User: The target is an archease domain-containing protein from the Terrabacteria group: MLIQPYEVIEHTADVGIIAYGRSLEELFANAAVGMMSFLIDLASVRLSQQRTVTADADDREGLLIAWLNELLVLLNADGFVPGRFTVRDLTDTRLRADVAGEPVDPTRHRFHLDVKAATYHTLEIKQDGLWQARVIFDV

The starting design is a 78-residue minibinder: SREEVEEIVKRFRELIEEAIREYGGEGNEEVLEEIRKLAKEYEEKIRKAADDIGRAERLARYYFARLQSDLRKAARAQ

Here is the predicted structure of the unmutated complex.
């Protein structure tokens, strides 16, 4: 079954998404796709390497924020551009994910919007048919 | 090395406290407490990168930018 993974929302001076998923694992993966799509055209990212990403938090909402911010750490500290996301071991407080992508290549990668962080501002995870999450980003 | 990463952490802490003095003197004690708590968490993450000083320095720079952004947003809120 095909679903729309996310949609972009505008919120005054910030940007954000509403992400969707048939499961929480898919929701977290689609939120990552939405966030990264602000920064780079994901179709341009080669999936030549893989990293394991883990995150911990006190609750599900915090875990989503920690997950997204760990991807920004991966990009900014490790120079690895994430392009595909498979969330594997998801509880309310922990996750493990496989992240495919490649090292930053200044000759091929064109970055657009600089996302500094995923934030708690109006953060909401709910299920209404599909799972959905609203996330606002600091740019 | 551990000694090198501790210098990075020391500089990170000094920069955060300077930023707090610039933005935080406007009475947002709860926000400032949260910023200091986050800064302590980031210090430990920087220390875990002691084997790769370049990475530790990039982490410190990135974490400072995040906290500085939080301080700027708190200063703009009325």
């Amino acid at each position: 079954m095909l679903i729309q993974p996310y949609e972009v929302i505008e919120h005054t001076a910030d940007v954000g998404i509403i992400a969707y998923g048939r499961s929480l694992e898919e929701l977290f993966a689609n939120a990552a796709v939405g966030m990264m799509s602000f920064l780079i055209d994901l179709a341009s990212v080669r999936l030549s390497q893989q990293r394991t990403v883990t995150a911990d938090a006190d609750d599900r909402e915090g875990l989503l924020i920690a997950w997204l911010n760990e991807l920004l750490v991966l990009l900014n500290a490790d120079g690895f551009v994430p392009g595909r996301f498979t969330v594997r071991d998801l509880t309310d407080t922990r996750l493990r994910a496989d992240v495919a992508g490649e090292p930053v290549d200044p000759t091929r990668h064109r970055f657009h919007l600089d996302v500094k962080a995923a934030t708690y501002h109006t953060l909401e995870i709910k299920q209404d048919g599909l799972w959905q999450a609203r996330v606002i980003f600091d740019v | 090395s551990r000694e090198e990463v501790e210098e990075i952490v020391k500089r990170f802490r000094e920069l955060i406290e300077e930023a707090i003095r610039e933005y935080g003197g406007e009475g947002n004690e709860e926000v400032l407490e949260e910023i200091r708590k986050l800064a302590k968490e980031y210090e430990e993450k920087i220390r875990k990168a002691a084997d790769d000083i370049g990475r530790a320095e990039r982490l410190a720079r990135y974490y400072f930018a995040r906290l500085q952004s939080d301080l700027r947003k708190a200063a703009r809120a009325q």

How does it sit?

Model: The structures and every shift in binding discussed here are predictions, not measurements. The binder docks mainly through its third helix. Its R55, R58, L59, Y62, Y63 and R66 follow the target helix spanning N69 to D78, while its S69, D70 and K73 face an acidic patch around target D138.

User: The first trial is K45I+R55S+R58H+K73Y. Binder K45, R55 and K73 form salt bridges with target E70, D78 and D14/D138 respectively, and R58 hydrogen-bonds to target A77's backbone. Should I prioritize making it?

Model: No, predicted binding falls. The variant has no reliable placement, but losing positive charges against an acidic surface plausibly hurts.

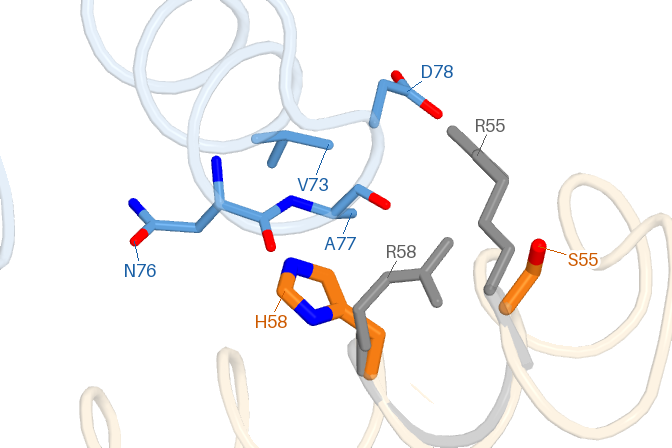
R58H+R55S overlaid on the earlier pose near target A77 and D78, with old side chains gray, new ones orange and target residues blue. In every panel, a dashed line is a polar contact in that particular model; the discussion ignores those that don't recur across predictions.

User: In R58K+S69G, the original residues hydrogen-bond to target A77 and D138. Is the variant worse than the working design?

Model: Yes, it is predicted to be worse. Its pose is uncertain, though glycine has no hydroxyl to offer D138.

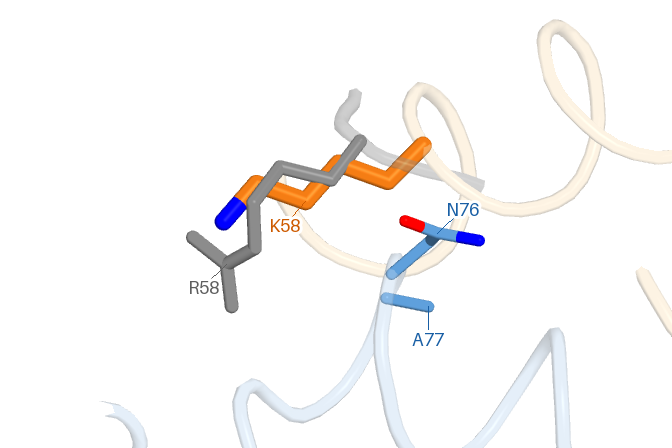
R58K beside target N76 and A77.

User: Binder R55 and L59 touch target A77, R55 pairs with D78, and Y62 lies against target L72, V73 and N76. Does R55L+L59Y+Y62M leave binding intact?

Model: No, it impairs modelled binding. Lost charge or disturbed packing could be responsible, but no dependable pose distinguishes them.

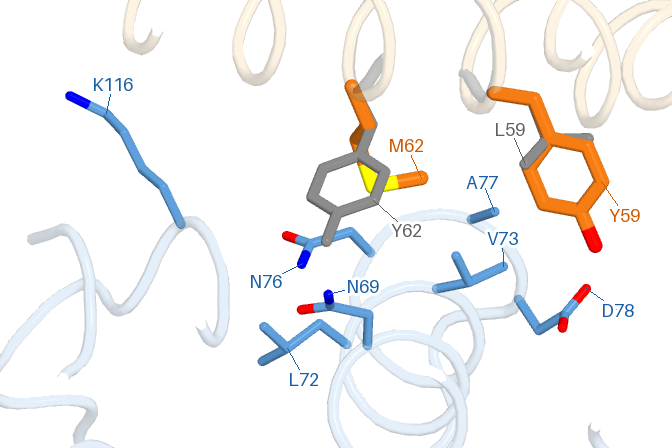
Y62M+L59Y overlaid on the earlier pose near target V73, N76 and A77.

User: R55E+L59F+R66I+S69Y replaces residues touching target D78, A77, N69/A117 and D138 respectively. Does it outperform the working design?

Model: No, it is predicted to underperform. The new contacts are unclear, although glutamate might repel target D78.

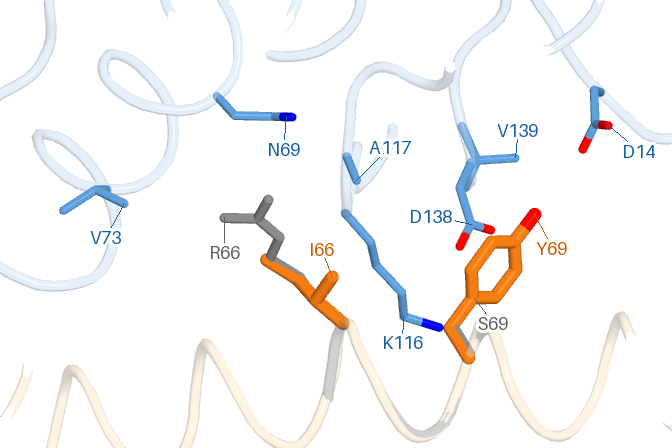
S69Y+R66I overlaid on the earlier pose near target N69, A117 and D138.

User: K45E+R55L+R66N+S69N alters the partners of target E70, D78, N69/A117 and D138. Does it weaken or strengthen the grip?

Model: It weakens the computed grip. Docking is unresolved, but giving up the salt bridges to E70 and D78 may contribute.

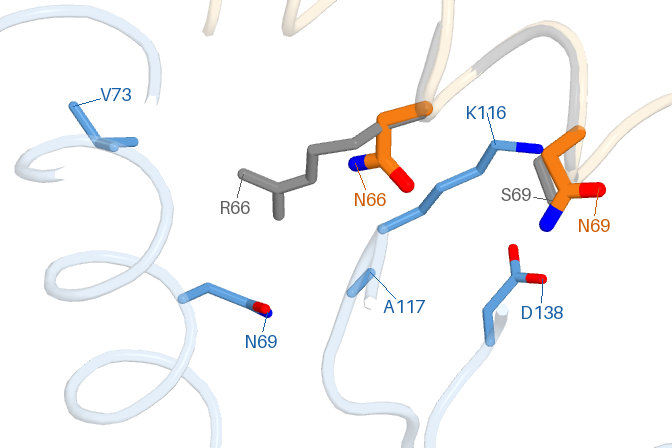
R66N+S69N overlaid on the earlier pose near target N69, A117 and D138.

User: Is binding preserved with R55E+R58G+Y62I+K73L? The old residues meet target D78, A77, L72/V73/N76 and D14/D138.

Model: Yes, predicted binding is essentially preserved, though without a trustworthy pose. The contacts do not explain this tolerance, and the starting sequence remains the working design.

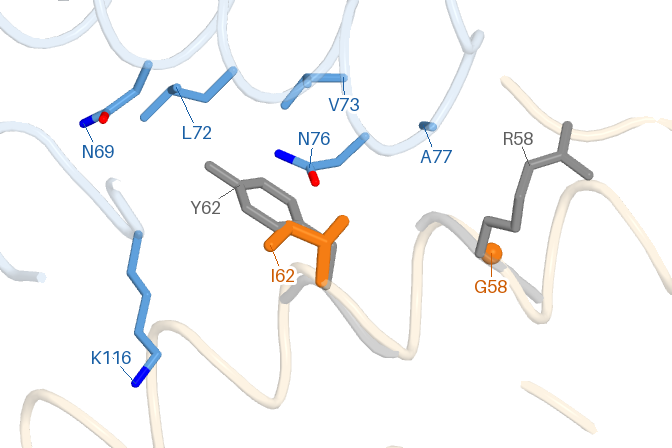
Y62I+R58G overlaid on the earlier pose near target V73, N76 and A77.

User: Should I prioritize R55Y+R58E+Y62K, which replaces residues lining the target helix from L72 to D78?

Model: No, expected binding falls. The placement is doubtful, so a poor match between lysine and target L72 and V73 is only one possibility.

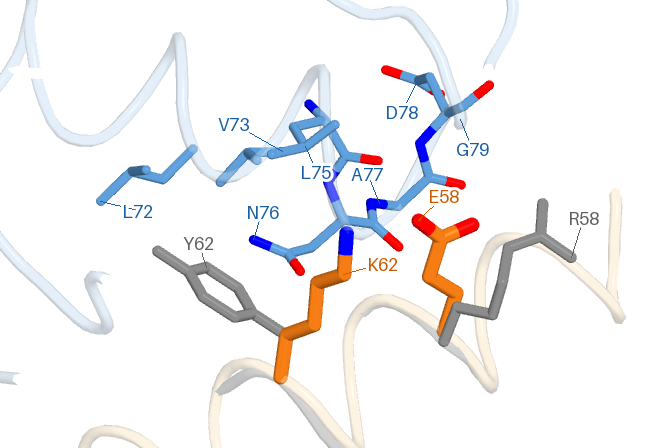
Y62K+R58E overlaid on the earlier pose near target L72, N76 and D78.

User: Is L59F+Y62H+Y63A+R66Y worse than the working design? The original side chains cover target N69, L72, V73, N76, A77 and A117.

Model: Yes, it is computed to be worse, with no settled pose. Shrinking both tyrosines may leave target V73 less well covered.

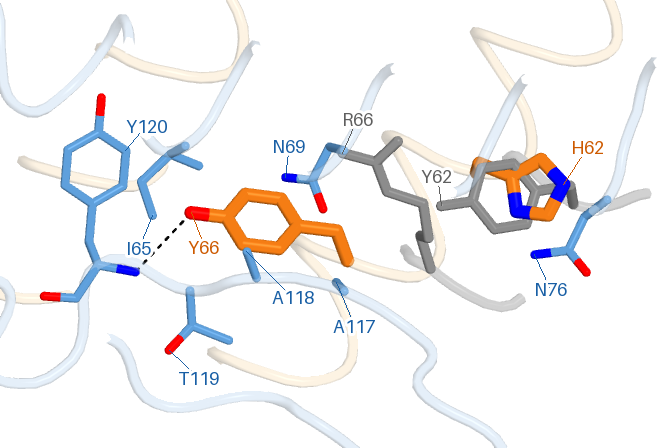
R66Y+Y62H beside target N69, N76 and A117.

User: Binder R58 and Y62 hydrogen-bond to the target backbone at A77 and K116. Does R58W+Y62W leave binding intact?

Model: No, predicted binding suffers. The bulky rings may fit poorly, but their positions are too uncertain to tell.

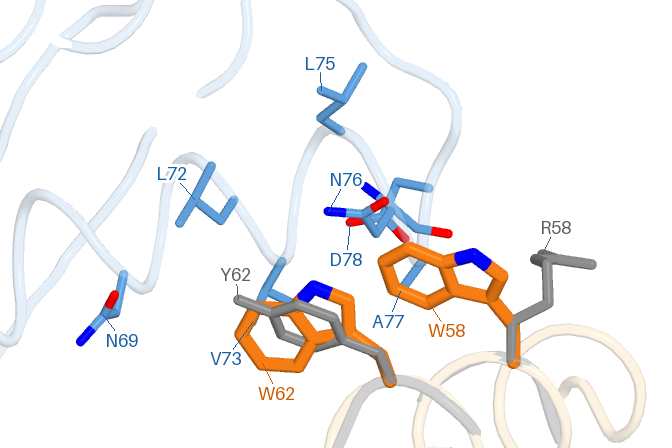
Y62W+R58W overlaid on the earlier pose near target L72, N76 and A77.

User: Does Y62F+Y63F+S69I outperform the working design? Both tyrosines touch target V73, while Y62 and S69 hydrogen-bond to target K116 and D138.

Model: No, it is expected to underperform. No convincing pose emerges, but each change removes a hydroxyl, so lost hydrogen bonds could matter.

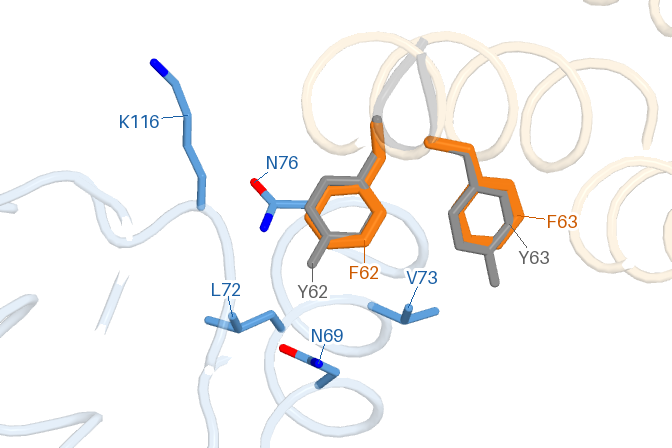
Y62F+Y63F overlaid on the earlier pose near target V73 and K116.

User: Does E29R+R55F+K73R weaken or strengthen the grip? Binder E29 has no lasting contact, while R55 and K73 pair with target D78 and D14/D138.

Model: It weakens the modelled grip. The geometry is unreliable, though phenylalanine cannot replace the salt bridge to D78.

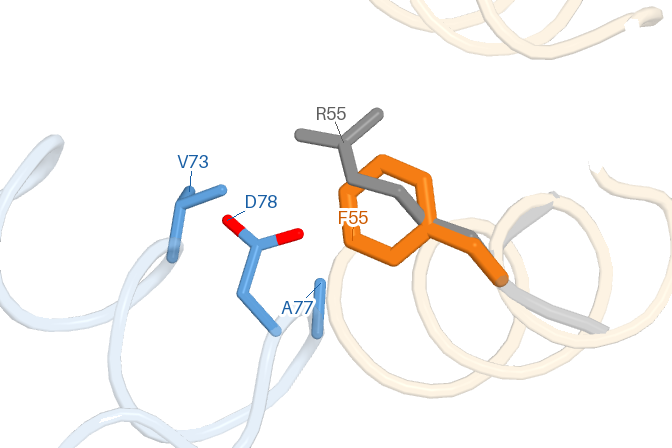
R55F overlaid on the earlier pose near target V73, A77 and D78.

User: Binder R66 rests against target N69 and A117, and binder D70 sits near the similarly charged target D138. Is binding preserved with R66I+D70N?

Model: It is preserved and greatly improved in the prediction, making this the working design. I66 keeps the same neighbors, while N70 hydrogen-bonds to the target backbone at A118 and Y120 and touches T119. Asparagine probably relieves repulsion while supplying a hydrogen-bond donor, although this trial cannot separate the changes.

The pose also shifts. Binder E34 reaches target Y120, close to acidic D59, and binder K37 meets target D58. Binder L59 leaves target A77, and Y62 leaves target L72 and V73.

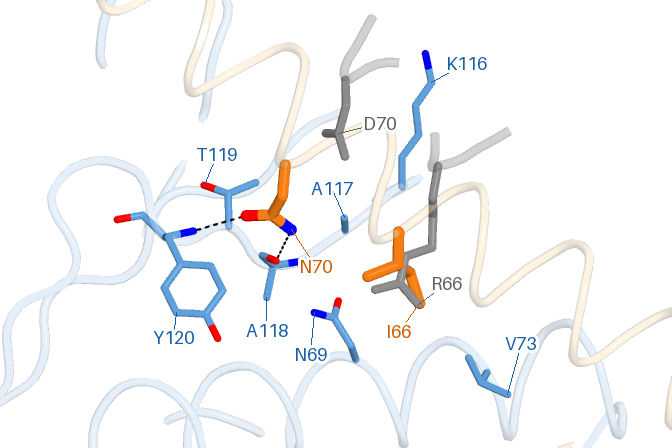
R66I+D70N beside target N69 and A117 through Y120.

User: Should I prioritize E34K+I66F+N70Q? The current residues touch target Y120, N69/A117 and the A118 to Y120 stretch respectively.

Model: No, predicted binding falls. K34 still touches target Y120, F66 adds target L72 and V73, and Q70 retains the backbone bonds. These contacts do not explain the loss, and touching more residues evidently need not help.

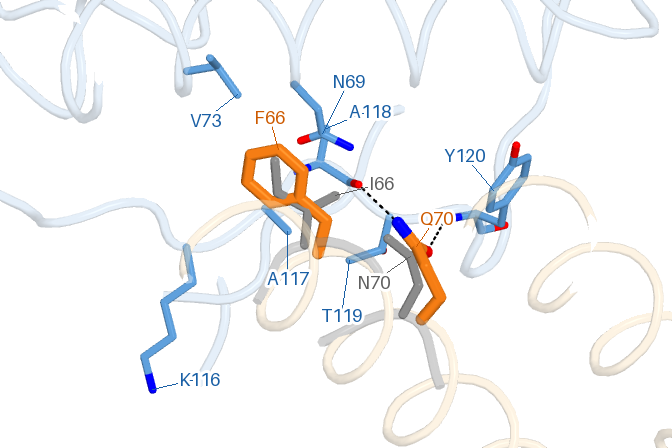
N70Q+I66F beside target N69, V73, A118 and Y120.

User: Is G25L+L38K+A65M+N70D worse than the working design? Binder G25 and A65 lack stable contacts, L38 touches target Y120, and N70 bonds to the nearby target backbone.

Model: Yes, it is predicted to be far worse, with no credible pose. Aspartate cannot donate asparagine's hydrogen bonds and restores a negative charge, which may account for part of the drop.

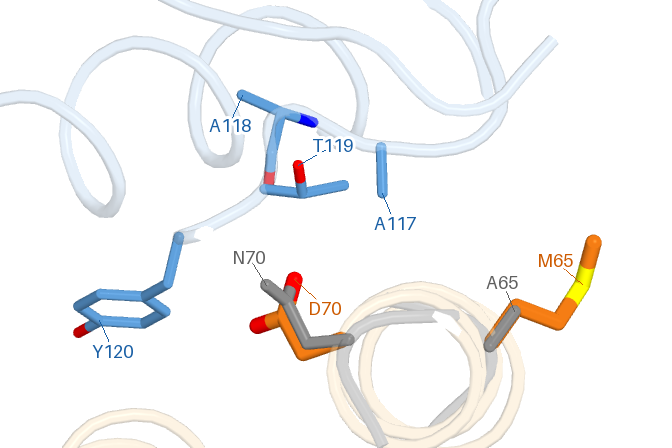
N70D+A65M overlaid on the earlier pose near target A117 through Y120.

User: Binder E41 lies near acidic target D56, and I66 against target N69 and A117. Does E41W+I66N leave binding intact?

Model: No, it severely impairs computed binding and leaves the docking uncertain. Polar asparagine may lose isoleucine's snug fit, or tryptophan may crowd the interface.

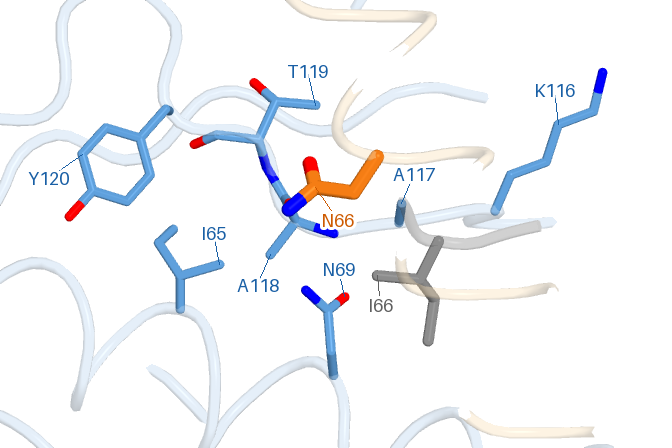
I66N beside target I65, N69 and A117.

User: Does E41R+A65Q+K73M outperform the working design? Binder E41 faces target D56, and A65 has no regular partner. K73 pairs with target D14 and touches T119, H121 and D138.

Model: Yes, it is predicted to outperform, and becomes the working design. R41 lies against target D56 and A57 and forms a salt bridge with D58. Q65 hydrogen-bonds to target K116's backbone, M73 keeps target T119 and H121, and binder R76 takes over the D14 salt bridge. Binder E34 and K37 lose some packing. Turning repulsion into attraction at position 41 plausibly helps, but no change is tested alone.

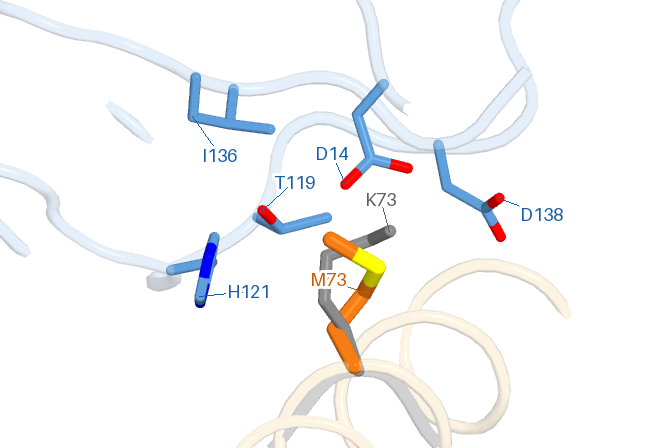
K73M beside target D14, T119, H121 and D138.

User: Binder Y63 hydrogen-bonds to target E70 and touches V73, while R72 pairs with target D138 near positive K116. Does Y63A+R72L weaken or strengthen the grip?

Model: It sharply weakens the predicted grip. Neither replacement holds a consistent contact. Packing gained elsewhere, including binder L59 against target V73, apparently cannot offset the lost ring, hydrogen bonds and salt bridge.

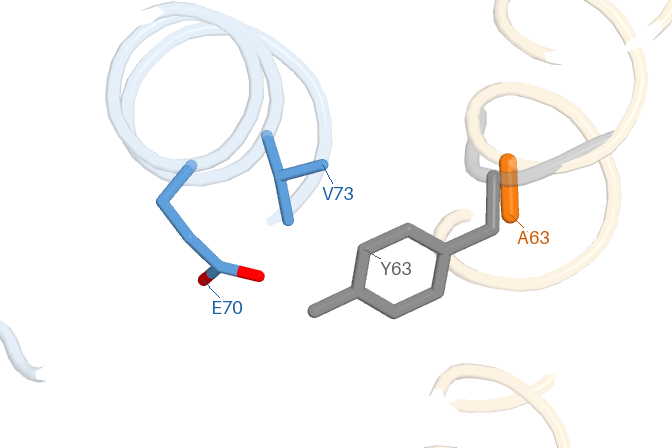
Y63A beside target E70 and V73.

User: Is binding preserved with G25M+E34R+K37R+L38I? Binder G25 and L38 now lack stable contacts, while E34 sits near acidic target D58, which pairs with K37.

Model: It is preserved and improved in the prediction, so these changes carry forward. R34 and I38 rest against target Y120, and R37 keeps the D58 salt bridge while adding packing. M25 has no steady partner. Better charge matching and coverage of Y120 may act together.

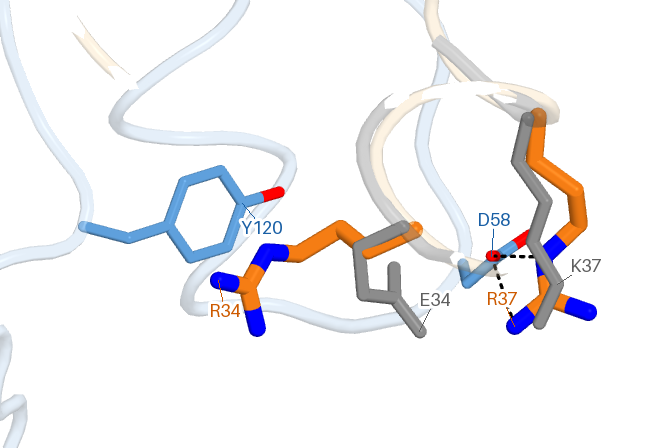
K37R+E34R beside target D58 and Y120.

User: Which design comes out best, and what does this target want?

Model: The best combines R66I+D70N, E41R+A65Q+K73M and G25M+E34R+K37R+L38I, and is predicted to bind far better than the start: SREEVEEIVKRFRELIEEAIREYGMEGNEEVLERIRRIAKRYEEKIRKAADDIGRAERLARYYFQILQSNLRMAARAQ

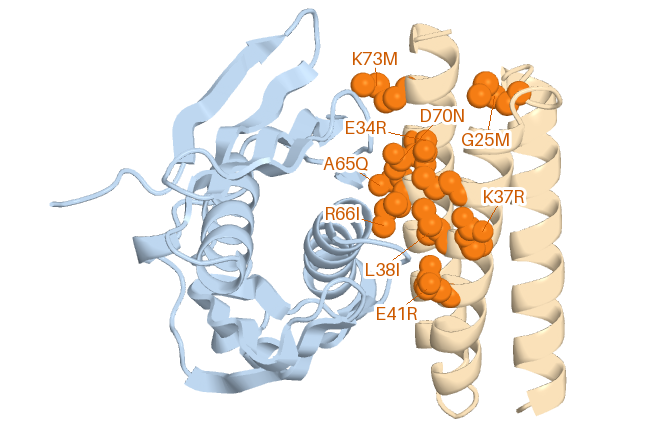
The final complex, with the target pale blue, the binder pale orange and side chains that differ from the start as orange spheres.

The predictions favor positive side chains opposite the target's acids: binder R37 and R41 at D58, K45 at E70, R55 at D78, and R72 at D138. They favor packing from binder Y63 against target V73, I66 against target N69 and A117, M73 against target T119 and H121, and R34 and I38 against target Y120. Hydrogen bonds complete the fit, from binder N70's neutral amide and R58 to the target backbone, and from binder S69's hydroxyl to target D138.

They disfavor acids at binder positions 34, 41 and 70, asparagine at 66, enlarging 66 and 70 together, and stripping away Y63 and R72. Because every trial combines changes, these preferences are better supported as a set than one position at a time.